A binder for this site on the anti-sigma factor antagonist from a Rhodospirillaceae bacterium has to cover a largely helical, hydrophobic surface while accommodating the hydroxyl, charged and backbone groups within and around it. The binder here is a 112-residue nanobody, numbered sequentially along its chain. All structures and binding outcomes are predictions, with no affinity measurements behind them.

Target sequence: MEMNLEEVGSISRFILNGKLDAKGAEQIELRFTAAVSGRTKVAIDLAAVDYISSIGIRILVVAGKTVARRGGKLVMFSASETVAKILMAAGVTDFLPLLEDWAAASQSFA

Starting nanobody: EVQLVESGGGLVQAGGSLRLSCVASGILTDDTLLAWYRQPPGNERDWVATIVEDLTLYADSVKGRFTVSRDNAKNTLYLQMNSLEPEDTATYYCWDFDENIWGQGTLVTVSS

Structure prediction before any mutation:
């Protein structure tokens, strides 16, 4: 699991690549949590994410709650069908918006 | 092999409370993602609540009224349901995300 941060205007785009399973989460969690801290417009790019486990779900939801406590918003976008179904089944999409693509994600902060 | 068994359902008047239990035959850990779903009569299963570690999520329709919790020492997941409404009438199921295992369900009927 790899993570890259790209600032696009006022929006922080977190680009995830690989499997956000127990091992993937361990590899990025400290960097991800630290980078999300203090940001209010966070977009998680899931286009290169193959799978999300229970621990991966926890990391995303905790980040979403952290951003929301600051009055901000965390959205996800470009999930595969498999990843989208995982997120919906666990109830995450009722809390964190899952959007079609970057255009929709960037517009959600307008 | 993990099996899940729900209990605690029954008939209750609107405004009442019930506590549902889901007992796992295997060992539950904090990393286990567990959820409650419900299936109203003639409808599909709807997500109700999720718990993983100390993180909890709730459907908007139950926020503030329902509380999910677990006791790993007893291998048990709970759903405390307060201020029940007739629309809460459903068969309630617990679900283990990682094993993709469902319980058999417990019926809750809320009368007006």
């Amino acid at each position: 699991m790899e993570m890259n941060l790209e600032e696009v205007g006022s929006i922080s785009r977190f680009i995830l690549n690989g499997k956000l399973d127990a091992k993937g989460a361990e590899q990025i969690e400290l960097r991800f949590t630290a980078a999300v801290s203090g940001r209010t417009k966070v977009a998680i790019d899931l286009a290169a994410v193959d799978y999300i486990s229970s621990i991966g779900i926890r990391i995303l939801v905790v980040a979403g709650k952290t951003v929301a406590r600051r009055g901000g918003k965390l959205v996800m976008f470009s999930a595969s069908e498999t990843v989208a179904k995982i997120l919906m089944a666990a109830g995450v999409t009722d809390f964190l918006p899952l959007l079609e693509d970057w255009a929709a994600a960037s517009q959600s902060f307008a | 092999e993990v099996q899940l068994v729900e209990s605690g359902g029954g008939l209750v008047q609107a405004g009442g409370s019930l506590r549902l239990s889901c007992v796992a035959s295997g060992i539950l850990t904090d990393d286990t993602l567990l959820a409650w779903y419900r299936q109203p009569p003639g409808n599909e299963r709807d997500w109700v609540a999720t718990i993983v570690e100390d993180l909890t999520l709730y459907a908007d329709s139950v926020k503030g009224r329902f509380t999910v919790s677990r006791d790993n020492a007893k291998n048990t997941l709970y759903l405390q349901m307060n201020s029940l409404e007739p629309e809460d009438t459903a068969t309630y199921y617990c679900w283990d995300f990682d094993e993709n295992i469902w319980g058999q369900g417990t019926l809750v009927t809320v009368s007006s």

The starting nanobody is the initial working design. The first mutant changes leucine 57 to isoleucine in CDR2 and tryptophan 95 to tyrosine in CDR3, where the original residues rest on target Phe95 and Ala89, respectively. It is predicted to engage the target less tightly than the working design and is set aside. Ile57 keeps its contact, but Tyr95 finds no steady partner, the pose shifts, and binder Glu53 loses its salt bridge to target Arg58. Either change could be responsible.

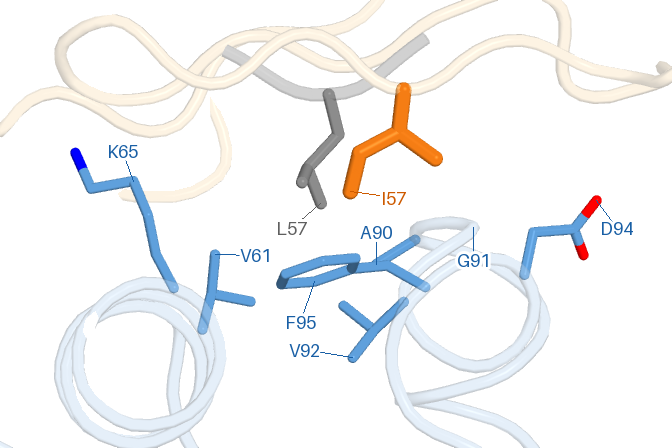
Leucine 57 to isoleucine near target Val61, Val92 and Phe95, with the old side chain gray, the new one orange and target residues blue. Throughout, dashed lines are the polar contacts of just the one model drawn; only those that persist from model to model count as bonds in the text.

Phenylalanine 97 to leucine alters a CDR3 residue lying against target Ser53, Ser54, Ile57 and Ile86. Predicted affinity is higher, and this mutant becomes the working design. Leu97 retains only Ile86, while binder Leu33 gains a backbone hydrogen bond to target Ser54. The smaller side chain may let the neighboring loop seat better.

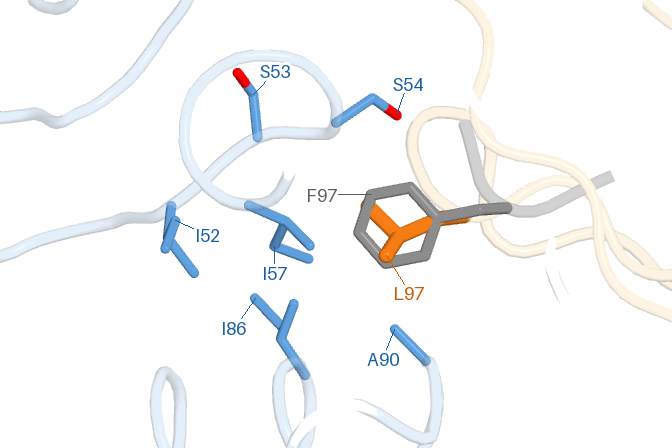
Phenylalanine 97 to leucine near target Ser54, Ile57 and Ile86.

Glutamate 53 to tryptophan is paired with leucine 57 to isoleucine in CDR2. The glutamate forms a salt bridge with target Arg58, and the leucine now touches target Val61, Val92 and Phe95. The computed advantage in binding stays with the working design. Trp53 lies against Arg58, whose charge pairs with binder Asp31 instead, and Ile57 reaches only Val92. Branching close to the backbone may fit this hydrophobic patch poorly, although the tryptophan could also contribute.

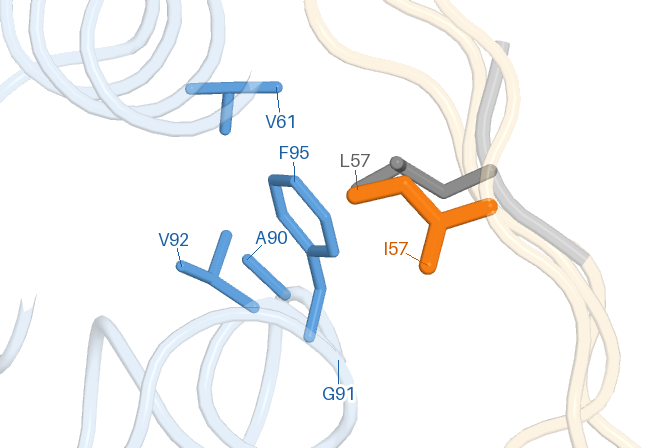
Leucine 57 to isoleucine near target Val61, Val92 and Phe95.

The next mutant combines tyrosine 58 to glutamine, at a CDR2 position without steady contact, with leucine 97 to arginine, at the contact with target Ile86. It is predicted to bind far less tightly than the working design. Gln58 grazes target Phe95, and Arg97 hydrogen bonds to target Tyr51 and the Ile52 backbone, while binder Asp98 loses its bond to the target Ser54 backbone. The new bonds may not repay the cost of placing a charge against Ile86.

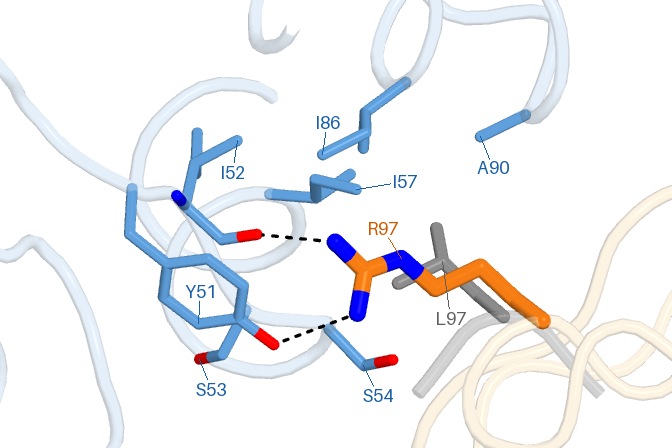
Leucine 97 to arginine near target Tyr51, Ile52, Ser53 and Ile86.

In CDR1, aspartate 31 to glutamate accompanies leucine 33 to tryptophan. Asp31 touches target Ile55, and Leu33 sits against target Ser54, Ile57 and Ala90. Predicted affinity is far lower than for the working design. No reliable pose emerges, so the contacts offer no explanation, but an indole may be too large for the leucine's space.

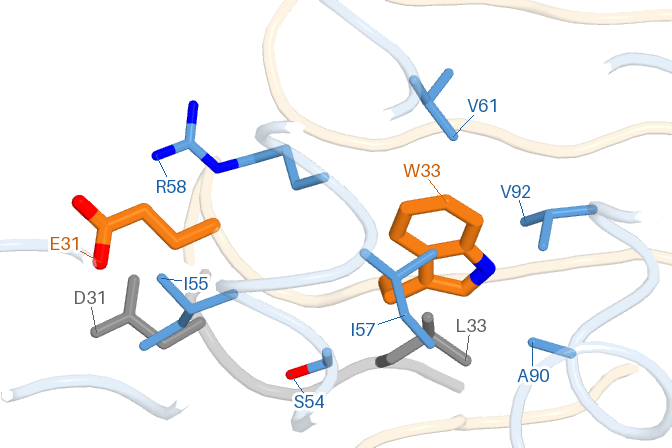
Leucine 33 to tryptophan and aspartate 31 to glutamate near target Ser54, Ile55, Ile57 and Ala90.

Leucine 57 to tryptophan and tryptophan 95 to leucine exchange the side chains on the target's Val61, Val92 and Phe95 patch and on its Ala89. The modelled binding comparison is roughly a tie, and the working design stands. Trp57 extends to target Ile57, Ala90 and Gly91 and hydrogen bonds to the Ala90 backbone. However, Leu95 has no steady contact and binder Leu33 loses much of its hold, so gains and losses plausibly cancel.

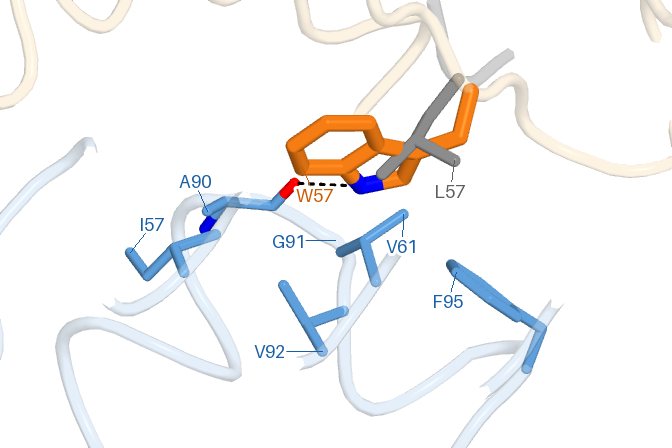
Leucine 57 to tryptophan near target Ile57, Val61, Ala90, Val92 and Phe95.

Threonine 32 to histidine and leucine 33 to isoleucine replace a residue that brushes target Ser54 and its neighbor on Ser54, Ile57 and Ala90. This binder is expected to hold the target less tightly than the working design. His32 only skims target Arg58, Ile33 loses Ala90 and the backbone bond to Ser54, and binder Leu97 leaves target Ile86. The shape of leucine, beyond its hydrophobicity, may matter at position 33.

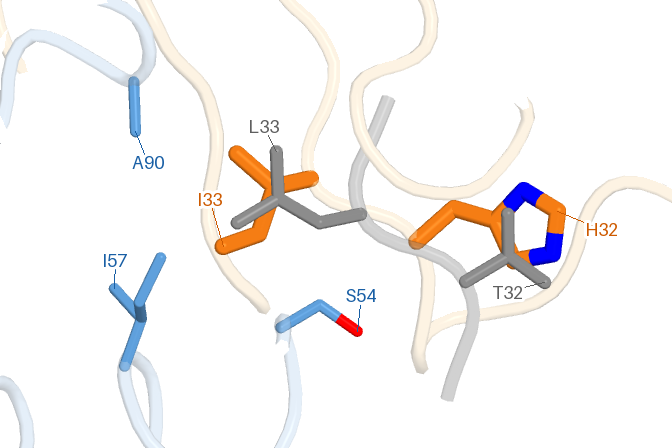
Leucine 33 to isoleucine and threonine 32 to histidine near target Ser54, Ile57 and Ala90.

Leucine 55 to valine shortens a CDR2 side chain touching target Arg58, Val61 and Lys65, while glutamate 99 to arginine reverses a CDR3 charge with no steady partner. Computed affinity is higher, and both changes enter the working design. Val55 keeps only Val61, and Arg99 likewise has no steady partner. The contacts do not explain the gain or assign it to either change.

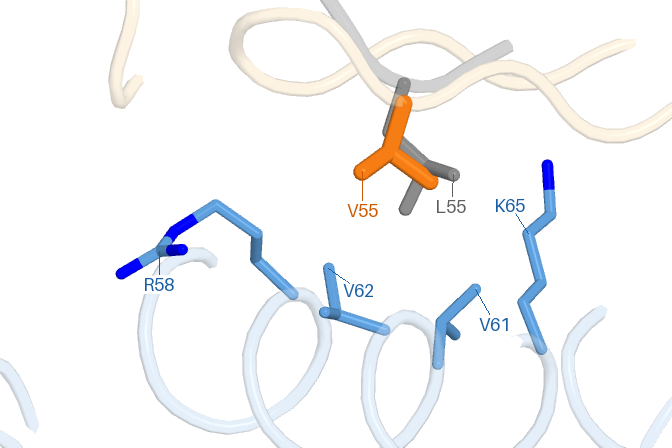
Leucine 55 to valine near target Arg58, Val61 and Lys65.

Aspartate 31 to histidine and leucine 33 to serine alter the CDR1 contacts with target Ile55 and with Ser54, Ile57 and Ala90, respectively. The predicted binding advantage lies with the working design. Both new residues reach only Ser54, the histidine marginally. Serine is probably too small and polar to cover the hydrophobic surface beneath position 33.

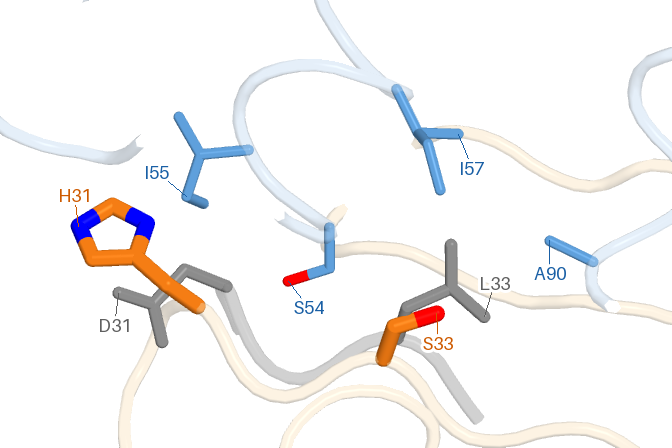
Leucine 33 to serine and aspartate 31 to histidine near target Ser54, Ile55, Ile57 and Ala90.

Aspartate 98 to asparagine neutralizes a CDR3 residue that hydrogen bonds to both the side chain and backbone of target Ser54. The mutant is predicted to bind less tightly than the working design and is not kept. Asn98 retains only the side-chain bond, and the binder's backbone bond to Ser54 moves from Leu33 to Asp31. Trading a carboxylate oxygen for an amide donor may disturb this network in the present background.

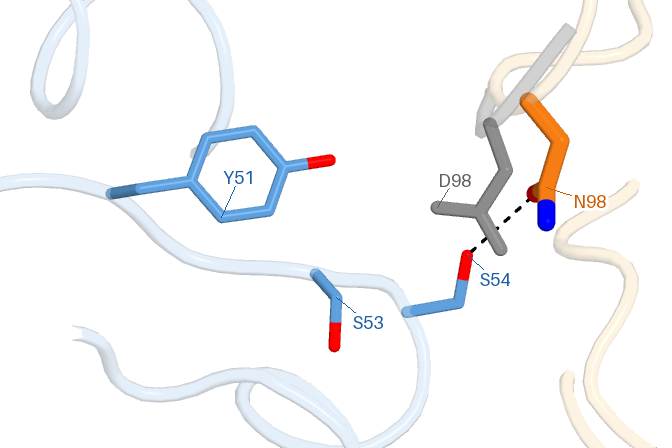
Aspartate 98 to asparagine near target Tyr51, Ser53 and Ser54.

Aspartate 98 to asparagine, at the same Ser54 contact, is then combined with glutamate 53 to glycine, which removes a salt bridge to target Arg58. Predicted affinity is higher, and the pair is carried forward. Asn98 bonds as before, Gly53 hardly reaches Arg58, and binder Leu97 loosens from target Ile86. Comparison with the preceding mutant credits the glycine, at least alongside Asn98. It may relax CDR2, and its neighbor Asp54 remains available to pair with Arg58.

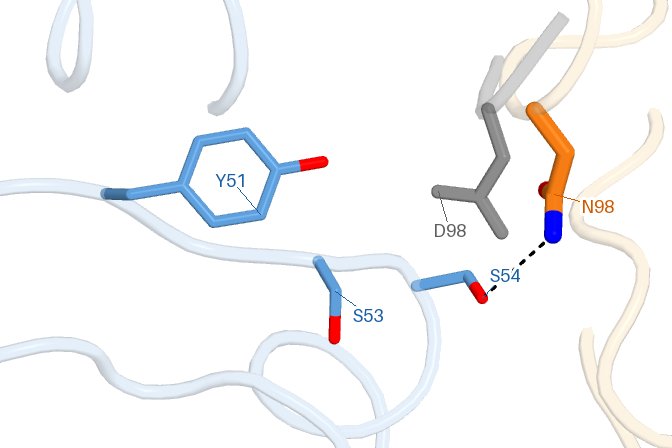
Aspartate 98 to asparagine near target Tyr51, Ser53 and Ser54.

Leucine 33 to phenylalanine is tested with threonine 50 to isoleucine. The leucine covers target Ser54, Ile57 and Ala90, and the CDR2 threonine hydrogen bonds to the Ala90 backbone. The modelled binder engages the target far less tightly than the working design. No dependable pose is found, but crowding by the ring and loss of the hydroxyl are both plausible causes.

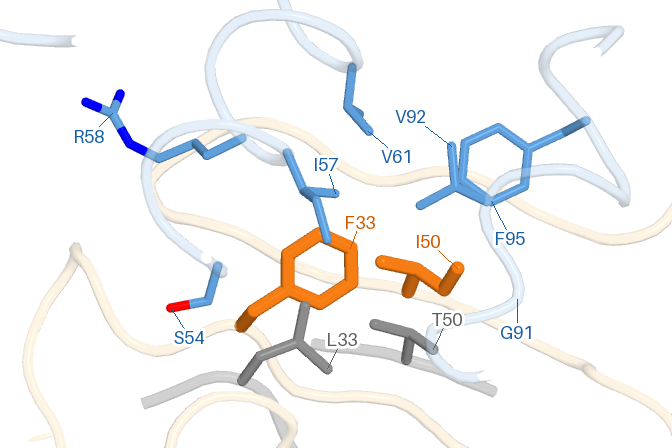
Leucine 33 to phenylalanine and threonine 50 to isoleucine near target Ser54, Ile57, Val61 and Val92.

Leucine 97 to phenylalanine and asparagine 98 to aspartate restore the starting residues where Leu97 lightly touches target Ser54, Ile57 and Ile86 and Asn98 bonds to Ser54. Computed affinity is lower than for the working design. Phe97 regains its broad contact, and Asp98 keeps the hydrogen bond. The result agrees with the earlier preference for leucine, suggesting that more contact here need not mean a better fit.

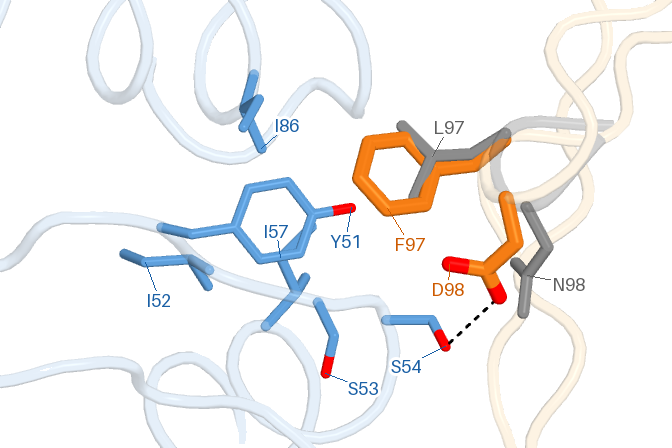
Leucine 97 to phenylalanine and asparagine 98 to aspartate near target Ser53, Ser54, Ile57 and Ile86.

Aspartate 31 to asparagine and asparagine 98 to threonine alter two partners of target Ser54, the former also touching Ile55. In predicted binding, the working design has the advantage. Both new residues preserve these interactions, so the contacts leave the decline unexplained.

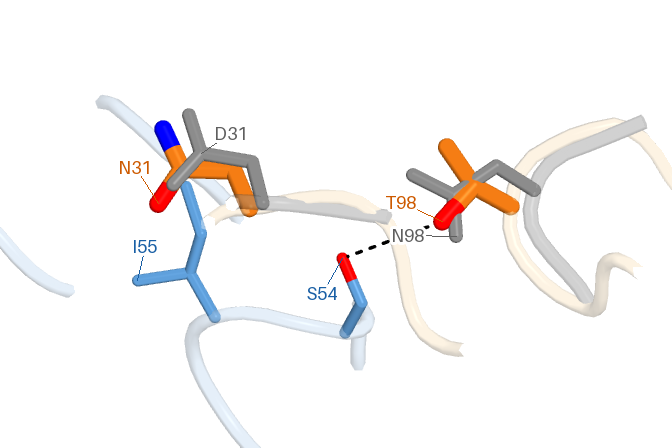
Aspartate 31 to asparagine and asparagine 98 to threonine near target Ser54 and Ile55.

Aspartate 54 to glycine and valine 55 to proline replace CDR2 residues that form a salt bridge with target Arg58 and touch target Val61, respectively. The mutant is predicted to bind about as tightly as the working design, which is retained. Gly54 has no steady contact, Pro55 meets Arg58, and the pose shifts so that binder Asp31 hydrogen bonds to target Ser53 and the Ala22 backbone. These bonds may offset the lost charge pair.

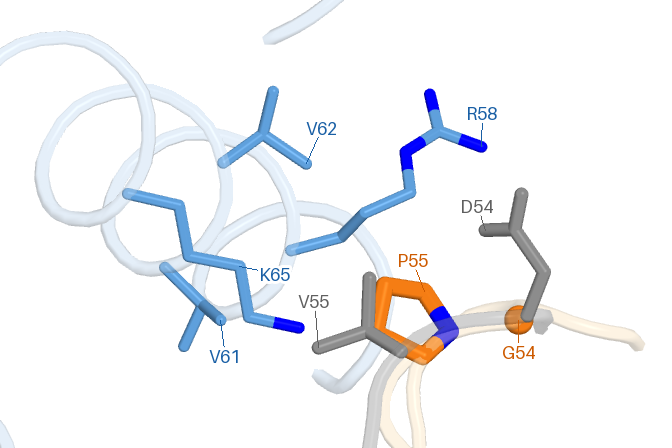
Valine 55 to proline and aspartate 54 to glycine near target Arg58, Val61 and Lys65.

Glycine 53 to glutamate and asparagine 98 to leucine replace a marginal contact with target Arg58 and the hydrogen bond to target Ser54. Expected affinity is far lower than for the working design. Glu53 recovers its salt bridge, but Leu98 lies against target Ser53 and Ile86 with no hydrogen bond, and binder Leu33 leaves target Ile57 and Ala90. Losing the polar anchor probably adds to the cost of restoring glutamate.

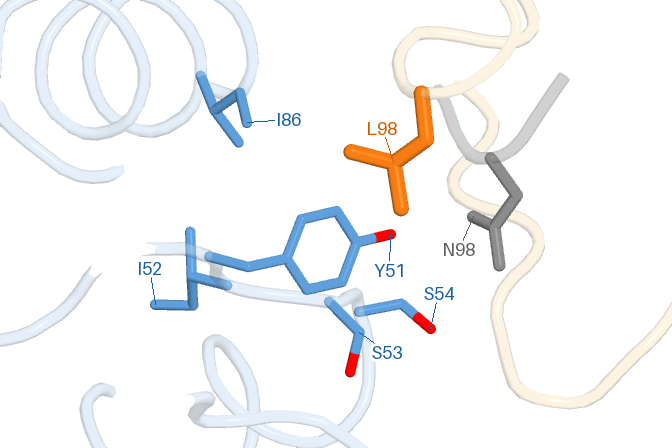
Asparagine 98 to leucine near target Ser53, Ser54 and Ile86, with the old binder laid onto the new pose.

Leucine 57 to isoleucine, on the target's Val61, Val92 and Phe95 patch, is paired with asparagine 98 to leucine, at the bond to Ser54. The computed binding comparison favors the working design by a large margin. Ile57 loses Val61, Leu98 touches Ser54 without bonding, and binder Leu33 comes away from the target. The large decline in both Leu98 mutants suggests that this position needs a polar group, although neither isolates it.

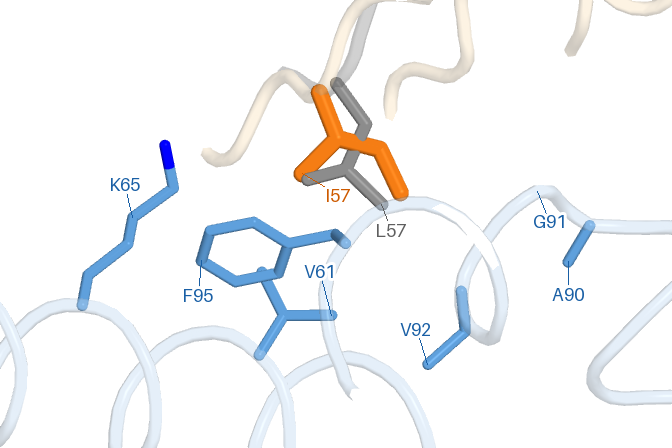
Leucine 57 to isoleucine near target Val61, Val92 and Phe95.

The best design overall carries glutamate 53 to glycine, leucine 55 to valine, phenylalanine 97 to leucine, aspartate 98 to asparagine and glutamate 99 to arginine. It is predicted to bind far better than the starting nanobody, with a confidently modelled interface.

Final nanobody: EVQLVESGGGLVQAGGSLRLSCVASGILTDDTLLAWYRQPPGNERDWVATIVGDVTLYADSVKGRFTVSRDNAKNTLYLQMNSLEPEDTATYYCWDLNRNIWGQGTLVTVSS

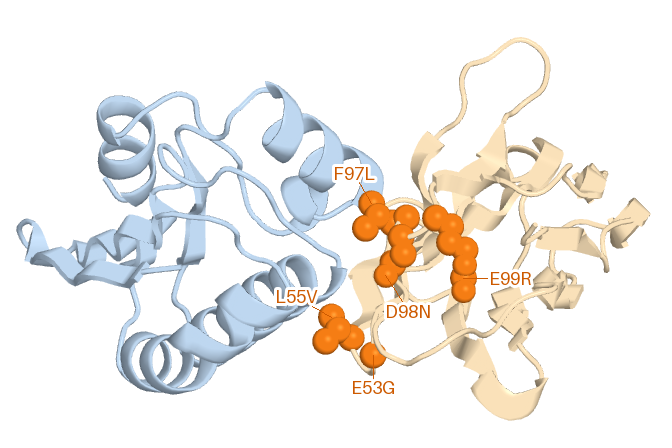
The final complex, with the target pale blue, the binder pale orange and side chains that differ from the start as orange spheres.

The predictions favor a binder that covers this target's hydrophobic surface with Leu33, on target Ile57 and Ala90, and Leu57, on target Val61, Val92 and Phe95. Binder Trp47 lies over target Ala90, Gly91 and Asp94, and binder Trp95 over Ala89. Among the polar contacts, binder Tyr37 and Thr50 bond to the backbone of target Ala89 and Ala90, while the Asp31 backbone and a small polar side chain at 98 hold target Ser54. Leucine is favored over phenylalanine at binder position 97, and glycine over glutamate at 53 when Asn98 is present. Salt bridges to target Arg58 appear replaceable.

On the evidence of paired changes, the predictions disfavor aromatic residues, isoleucine or serine at binder position 33, isoleucine at 57, arginine at 97 and leucine at 98. They favor side chains that fit the site and keep Ser54 hydrogen bonded over those that merely add contacts.